Mutating an antibody against a PemK/MazF family toxin

The target is a type II toxin-antitoxin system PemK/MazF family toxin from Pseudonocardiales: MIRRGEVWAYKPVIPRPGISTLRLIVSADALNAAEHLNHVLAVHILDQDLESELLAPRIGEHGWALVTTVERVVRSRLIEKVGEATSAEIAQVTNGLRVALALDPPPA

The starting antibody Fv, with each chain numbered sequentially: VH: QVQLQQSGAELVRPGTSVKISCKASGYTSKNYFIGWVKQRPGHGLEWIGDILISSGVTNYNEKFKGKATLTADTSSSTAYMQLSSLTSEDSAVYFCATGYGVRYYWGQGTTLTVSS VL: DIQMTQSSSSFSVSLGDRTTITCKASEDIDEYLAWFQQKPGNAPRLLISGASNLYTGVPSRFSGSGSGKDYTLSITSLQTEDVATYYCQQTFGAIDTFGGGTKLEIK

Co-folded model of the target and the binder:
Amino acid sequence: MIRRGEVWAYKPVIPRPGISTLRLIVSADALNAAEHLNHVLAVHILDQDLESELLAPRIGEHGWALVTTVERVVRSRLIEKVGEATSAEIAQVTNGLRVALALDPPPA
Amino acid sequence: QVQLQQSGAELVRPGTSVKISCKASGYTSKNYFIGWVKQRPGHGLEWIGDILISSGVTNYNEKFKGKATLTADTSSSTAYMQLSSLTSEDSAVYFCATGYGVRYYWGQGTTLTVSS
Amino acid sequence: DIQMTQSSSSFSVSLGDRTTITCKASEDIDEYLAWFQQKPGNAPRLLISGASNLYTGVPSRFSGSGSGKDYTLSITSLQTEDVATYYCQQTFGAIDTFGGGTKLEIK
């Protein structure tokens, strides 16, 4: 089962821009568990530091999760789980997504 | 320019193994998959499997599990396919292929002949 | 694994005619389908990705359509250089299975 915060090797649909092969899963686990849906939501993990803790926080030794790359990914093309983000890293990505998408702040 | 260069033709005996190489050049990143395709006369194209150059993560067509083993040398950007327990059914042209950027690239093909 | 079926293995077609090649998937592939052209002695050439997106440098007489399980490649005004074998490929599943191919011949 695919879970929020997992880092996966992803086989992208070719040819297209943004050819990173690592994805951080950012969709809710309720959506991830809905196996009849062909897609989940993920952001790209890049191998270059963009020097933005808000938009591209570091995810362990995997790289930097650029939140503006959020997209649907085809579930069957997530080939292998290669790691997990820490709770703190997930919180940074969540905050970056909230800001990038102009979402309301979380409840107090 | 991005280019895929495969190793040369092979003539081998049944029951042996062979290793075919596919060297990628002109890439600015190691984060791409190299796929492998078999083509026998009259049988069309068959996807064997693929490998991520940066990590060696593999994905196999179930039909080719146990027949094909994919490996990669990340530093040289070279993918390898080893075919084991060769039979006449393995005689084919084998291609490597990859999508990178907005382009799709094929190697020139490697002819394998398995002859008693 | 997702099976791809091209029901016709060959067509004989006149120059200038319109022809269509069909491809059927064993399950819904959500338009994650590519078409390739291959001439003898050469590697395949990508024509169309995403069911309908014409690849750079491919003549506009080629077009693709379809959804769900059923896809078509159309060639209008067939030319001599279009004599080739045409393969569909799904890119929805974990492996990128091909159809059996359709050979076009001029008669």

All structures and effects described here come from a computational model and have not been checked by experiment.

The first candidate changes S to L at heavy position 29 and D to Y at light position 96. Predicted affinity falls sharply. Heavy S29 only grazes the target's D47, but light D96 forms salt bridges with the target's K11 and R77. After the mutations, the model finds no reliable way to seat the antibody. Removing a negative charge from beside these positive side chains is the likelier cause, though the two mutations are not separated here.

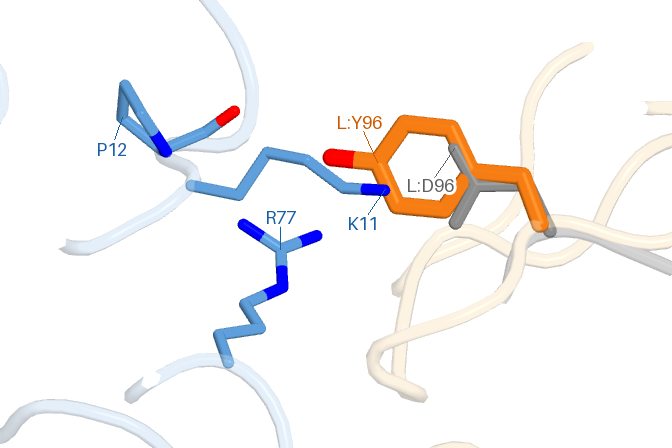
D to Y at light position 96 near target K11, P12 and R77, with the old side chain gray, the new one orange and the target's residues blue. The close-ups each come from a single predicted structure, whose polar contacts are dashed; a bond that most other predictions lack is treated as absent in the text.

The next candidate changes G to F at heavy position 99 and T to D at light position 91. Predicted binding is reduced. Where the glycine just brushed the target's I14, heavy F99 rests against I14, P15 and P17 in a target loop. Light D91 keeps the threonine's backbone hydrogen bond to target R77, meets V13 and adds a hydrogen bond to the backbone of I14. Light S49 also gains contact with I14. These added contacts do not explain the decline, and the starting antibody remains the best design so far.

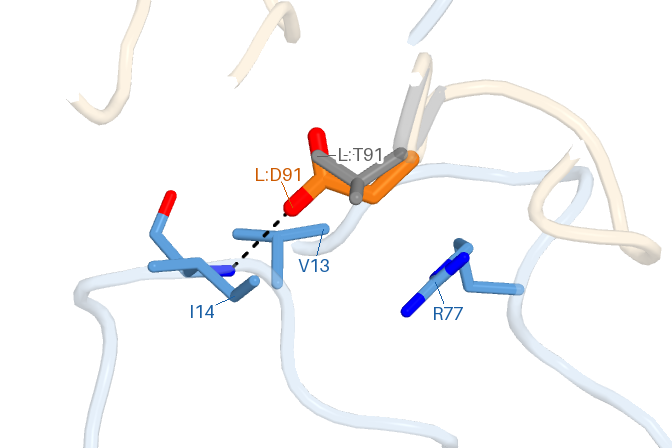
T to D at light position 91, with target V13, I14 and R77.

Another candidate combines R to L at heavy position 103 with three light mutations: Y to W at position 32, F to L at position 92 and A to F at position 94. Predicted affinity drops steeply. Heavy R103 has no lasting contact to lose, but light Y32 lies against the target's V13 and V74 and hydrogen bonds to H39. Light F92 covers target N38 and V74, while the backbones of light F92 and A94 bond to target S76 and K11, respectively. Larger rings at light 32 or 94 may crowd this region, but the variant's placement is too uncertain to tell.

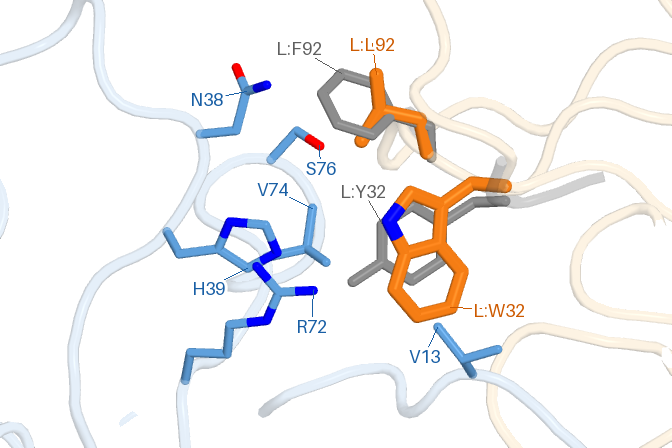
Y to W at light position 32 and F to L at light position 92, laid onto the earlier design's pose, with target V13, N38, H39, R72, V74 and S76.

With D to S at light position 96 as the only mutation, predicted binding is greatly reduced. Serine is polar but uncharged, so it cannot replace the salt bridges to the target's K11 and R77, and no dependable complex emerges. Changing this one residue is enough to undo the modelled interface, probably because it needs the charge.

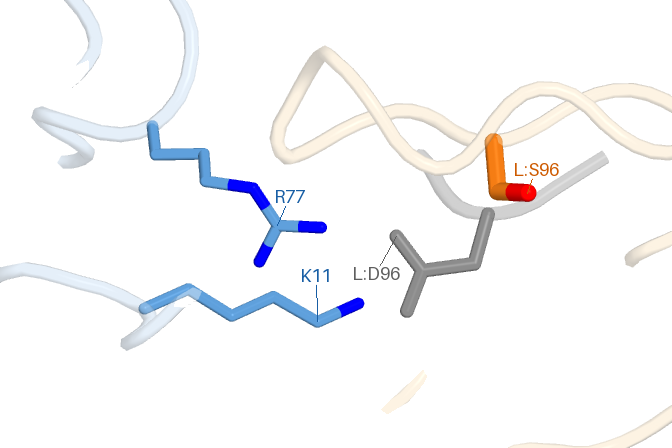
D to S at light position 96, with target K11 and R77.

Changing D to N at heavy position 50 makes predicted affinity fall a long way. Heavy D50, in CDR-H2, lies against the target's K11 and forms a salt bridge with it. Asparagine is almost the same shape but neutral, and the model can no longer place the antibody with confidence. This suggests that K11 needs an acidic partner from each chain.

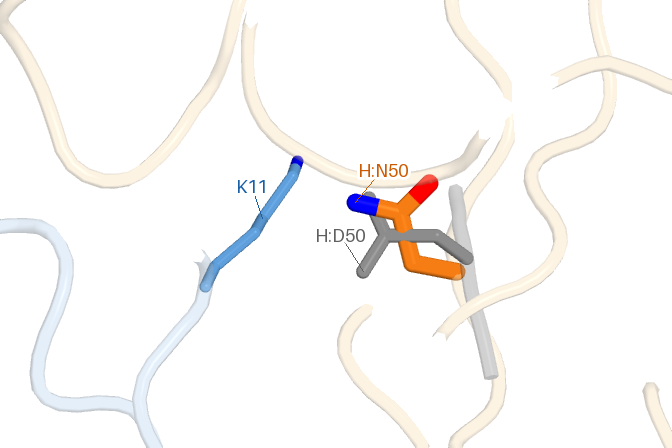
D to N at heavy position 50, laid onto the earlier design's pose, with target K11.

The next candidate changes Y to N at heavy position 32, F to M at heavy position 33, G to R at heavy position 101 and D to T at light position 96. Predicted binding is much reduced. In the starting antibody, heavy F33 presses against the target's Y10, K11, P12 and T21, heavy Y32 skims T21, and heavy G101 lightly meets P15, R16, P17 and I19. The variant has no settled position on the target. Losing the light D96 salt bridges could be sufficient, so we learn little about the heavy mutations.

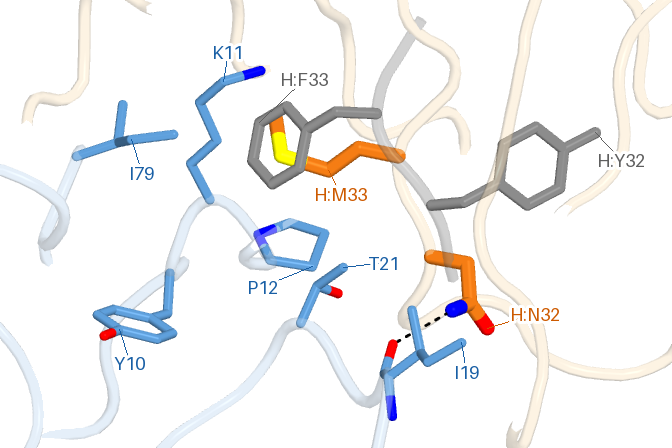
F to M at heavy position 33 and Y to N at heavy position 32, with target Y10, K11, P12, I19, T21 and I79.

After N to M at heavy position 59, predicted affinity falls sharply. Heavy N59 sits against I79 on a target strand. Methionine might seem a natural neighbor for isoleucine, yet it yields no convincing complex. The longer side chain may not fit, though the contacts alone do not reveal the reason.

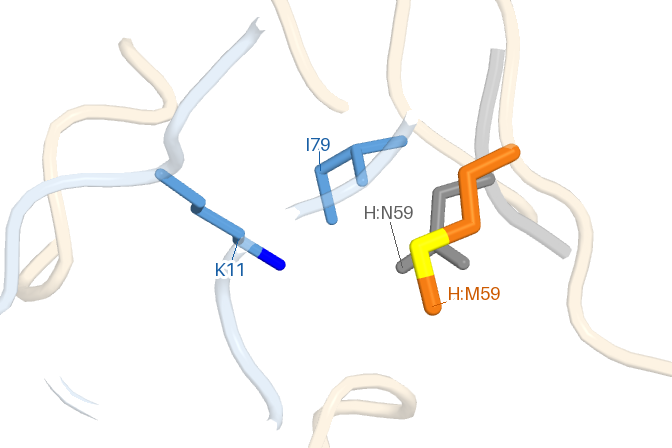
N to M at heavy position 59, with target K11 and I79.

A candidate with D to Q at heavy position 50 shows a large fall in predicted affinity. Glutamine reaches farther than aspartate and can hydrogen bond, but it cannot form the salt bridge to target K11. As with asparagine, the binding arrangement becomes uncertain, which again points to the missing charge.

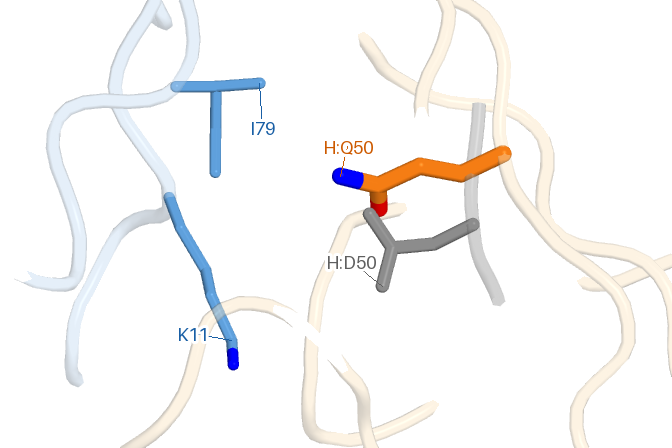
D to Q at heavy position 50, with target K11 and I79.

Next comes G to D at heavy position 101, together with Y to V at light position 32, I to F at light position 95 and D to N at light position 96. Predicted binding is strongly reduced. Heavy G101 and light I95 originally make only glancing contacts, with the target's P15 to I19 stretch and K11, respectively. Valine, however, lacks the ring and hydroxyl that light Y32 offers target V13, V74 and H39, and light N96 lacks the charge for K11 and R77. Either loss could explain why the model cannot settle on a complex.

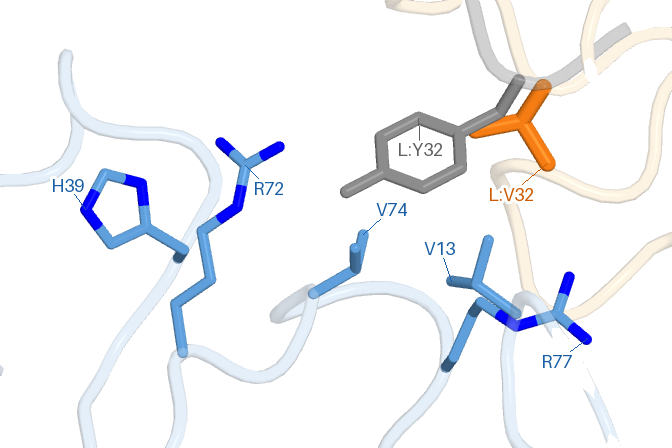
Y to V at light position 32, with target V13, H39, R72, V74 and R77.

Pairing Y to H at heavy position 32 with D to S at heavy position 50 sends predicted affinity far down. The tyrosine has only a faint contact with target T21, whereas the aspartate supplies a salt bridge to K11. No trustworthy placement remains, in keeping with the other neutral replacements at heavy 50.

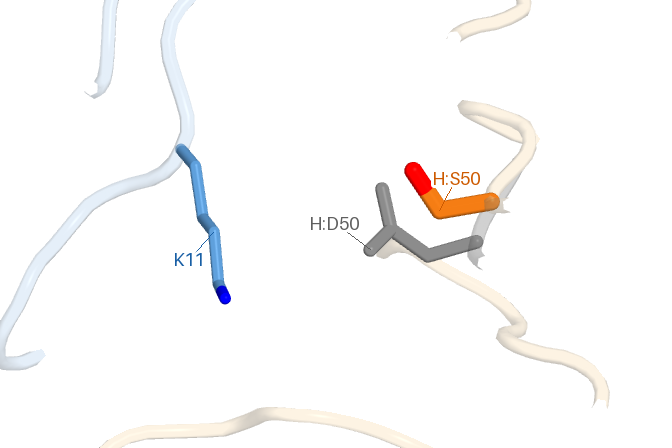
D to S at heavy position 50, with target K11.

The next candidate changes F to L at light position 92 and D to L at light position 96. Predicted binding is heavily reduced. Leucine at light 92 shrinks the side chain facing target N38 and V74, and leucine at light 96 puts a hydrocarbon where K11 and R77 had an acid. The antibody's position is again unresolved. The lost charge is a sufficient explanation, leaving the effect at light 92 open.

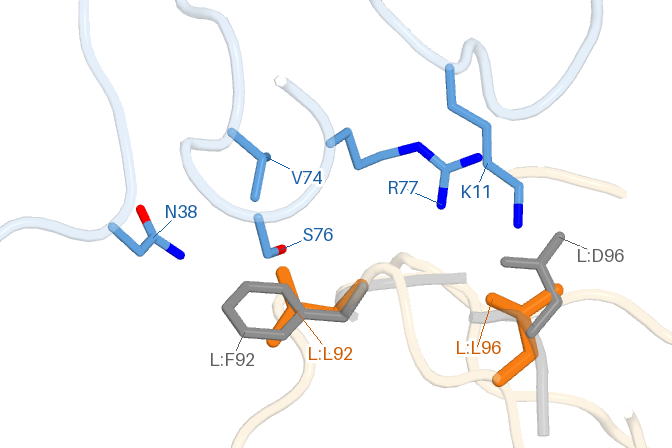
F to L at light position 92 and D to L at light position 96, with target K11, N38, V74, S76 and R77.

With V to Y at heavy position 102 and F to L at light position 92, predicted affinity rises. Heavy Y102 rests on the target's P17, as the valine did, and aromatic rings often pair well with proline. Light L92 gives up contact with target V74 but still meets N38 and keeps the backbone hydrogen bond to S76. Leucine is therefore tolerated in this setting, though neither mutation can be credited alone. Both carry forward into the new best design so far.

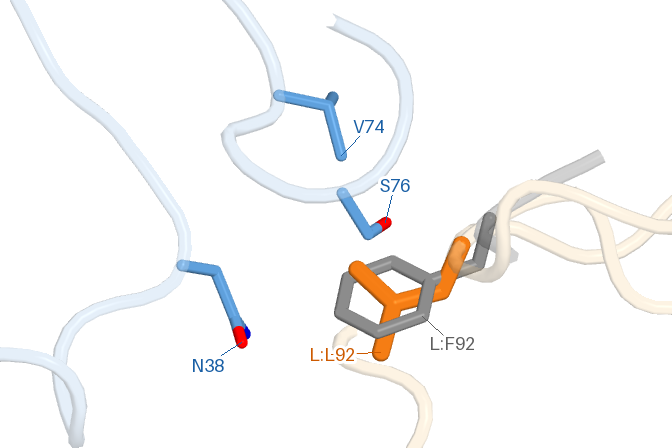
F to L at light position 92, with target N38, V74 and S76.

From there, L to E at light position 92 lowers predicted affinity steeply. The leucine lies against target N38 with its backbone bonded to S76, while the glutamate variant has no well-defined placement. Phenylalanine and leucine can both occupy this spot, so it probably favors a nonpolar side chain over a charge that must shed water. Leucine stays.

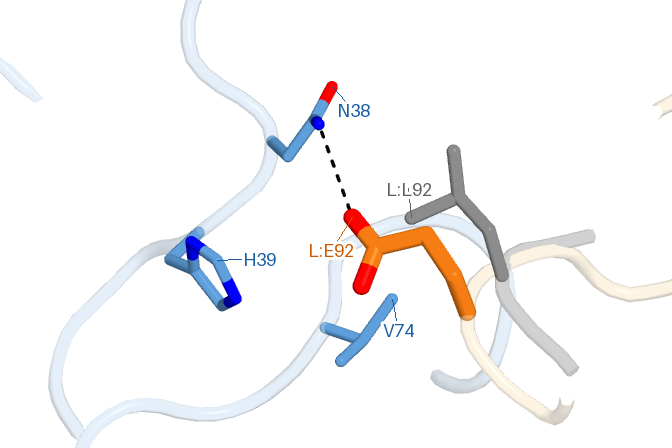
L to E at light position 92, with target N38, H39 and V74.

When A changes to S at light position 94, predicted binding is improved. Both residues hydrogen bond to the target's K11 through their backbone. Serine adds a small hydroxyl to CDR-L3, but no new target contact accounts for the gain. Light S94 joins the best design so far.

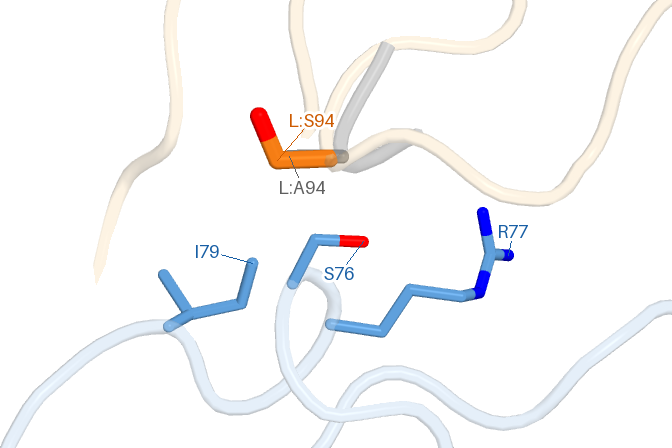
A to S at light position 94, with target S76, R77 and I79.

The next candidate changes F to W at heavy position 33, V to I at heavy position 57, G to D at heavy position 99 and T to Q at light position 91. Predicted affinity rises. Heavy W33 keeps contact with target Y10 and K11, trades T21 for A9 and I79, and hydrogen bonds to the Y10 backbone, something phenylalanine's ring cannot do. Heavy I57 stays against target E80 but loses A9.

Heavy D99 retains the backbone hydrogen bond that glycine makes to target R16 in the best design so far. It also bonds to R16's own backbone and lies along I14, P15 and R16. Light Q91 keeps threonine's contact with target I14 and backbone bond to R77, adding contact with V13 and a hydrogen bond to the I14 backbone. Elsewhere, heavy N31 gains a hydrogen bond to target D47, and light L46 meets I14. Satisfying the target's exposed backbone plausibly helps, but light D91 made a similar bond in a candidate with reduced predicted binding, and no mutation here is isolated. All four are kept.

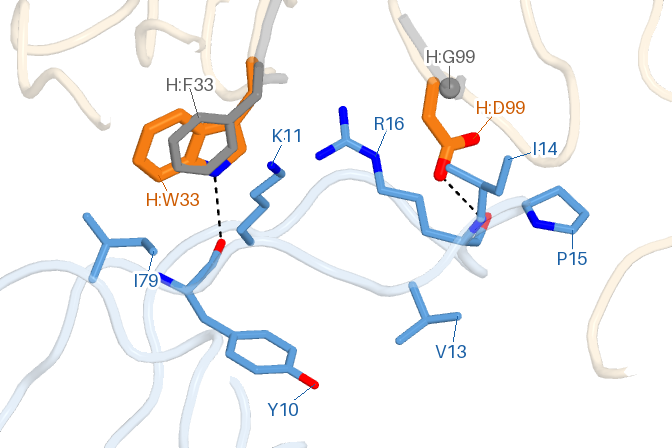
F to W at heavy position 33 and G to D at heavy position 99, with target Y10, K11, V13, I14, P15, R16 and I79.

This candidate is the best overall, with a confidently modelled interface and predicted affinity far above the start. It carries heavy W33, I57, D99 and Y102, and light Q91, L92 and S94.

Its sequence is: VH: QVQLQQSGAELVRPGTSVKISCKASGYTSKNYWIGWVKQRPGHGLEWIGDILISSGITNYNEKFKGKATLTADTSSSTAYMQLSSLTSEDSAVYFCATDYGYRYYWGQGTTLTVSS VL: DIQMTQSSSSFSVSLGDRTTITCKASEDIDEYLAWFQQKPGNAPRLLISGASNLYTGVPSRFSGSGSGKDYTLSITSLQTEDVATYYCQQQLGSIDTFGGGTKLEIK

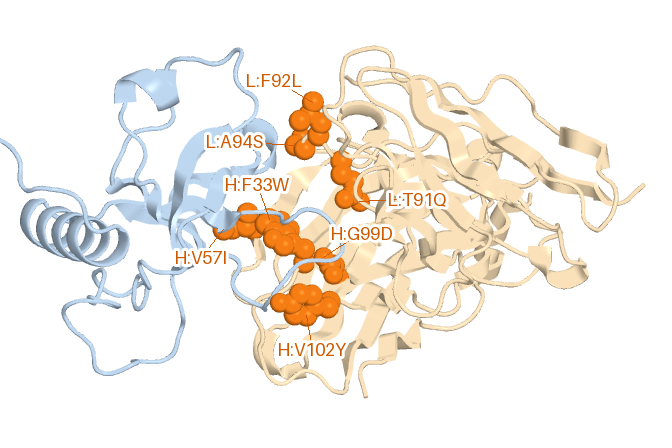
The whole final complex, with the target pale blue, the antibody pale orange and the side chains that differ from the start as orange spheres.

Against this target, the predictions most clearly favor acidic side chains at heavy 50, facing the target's K11, and at light 96, facing K11 and R77. Every neutral replacement tried at either position comes with a large fall in predicted affinity. They also favor keeping asparagine over methionine at heavy 59 beside target I79, a nonpolar residue over glutamate at light 92 beside N38, and serine over alanine at light 94. The backbone of light 91 to 94 holds target K11, S76 and R77.

With less certainty, since these positions change only in combination, the predictions favor tyrosine at light 32 against target V13, H39 and V74, tryptophan at heavy 33 along the strand at Y10, and tyrosine at heavy 102 against R16 and P17. Aspartate at heavy 99 and glutamine at light 91 appear to suit the backbone of the target's I14 to R16 loop. Above all, avoid giving up either acid around K11, and do not assume that more contacts mean better predicted binding.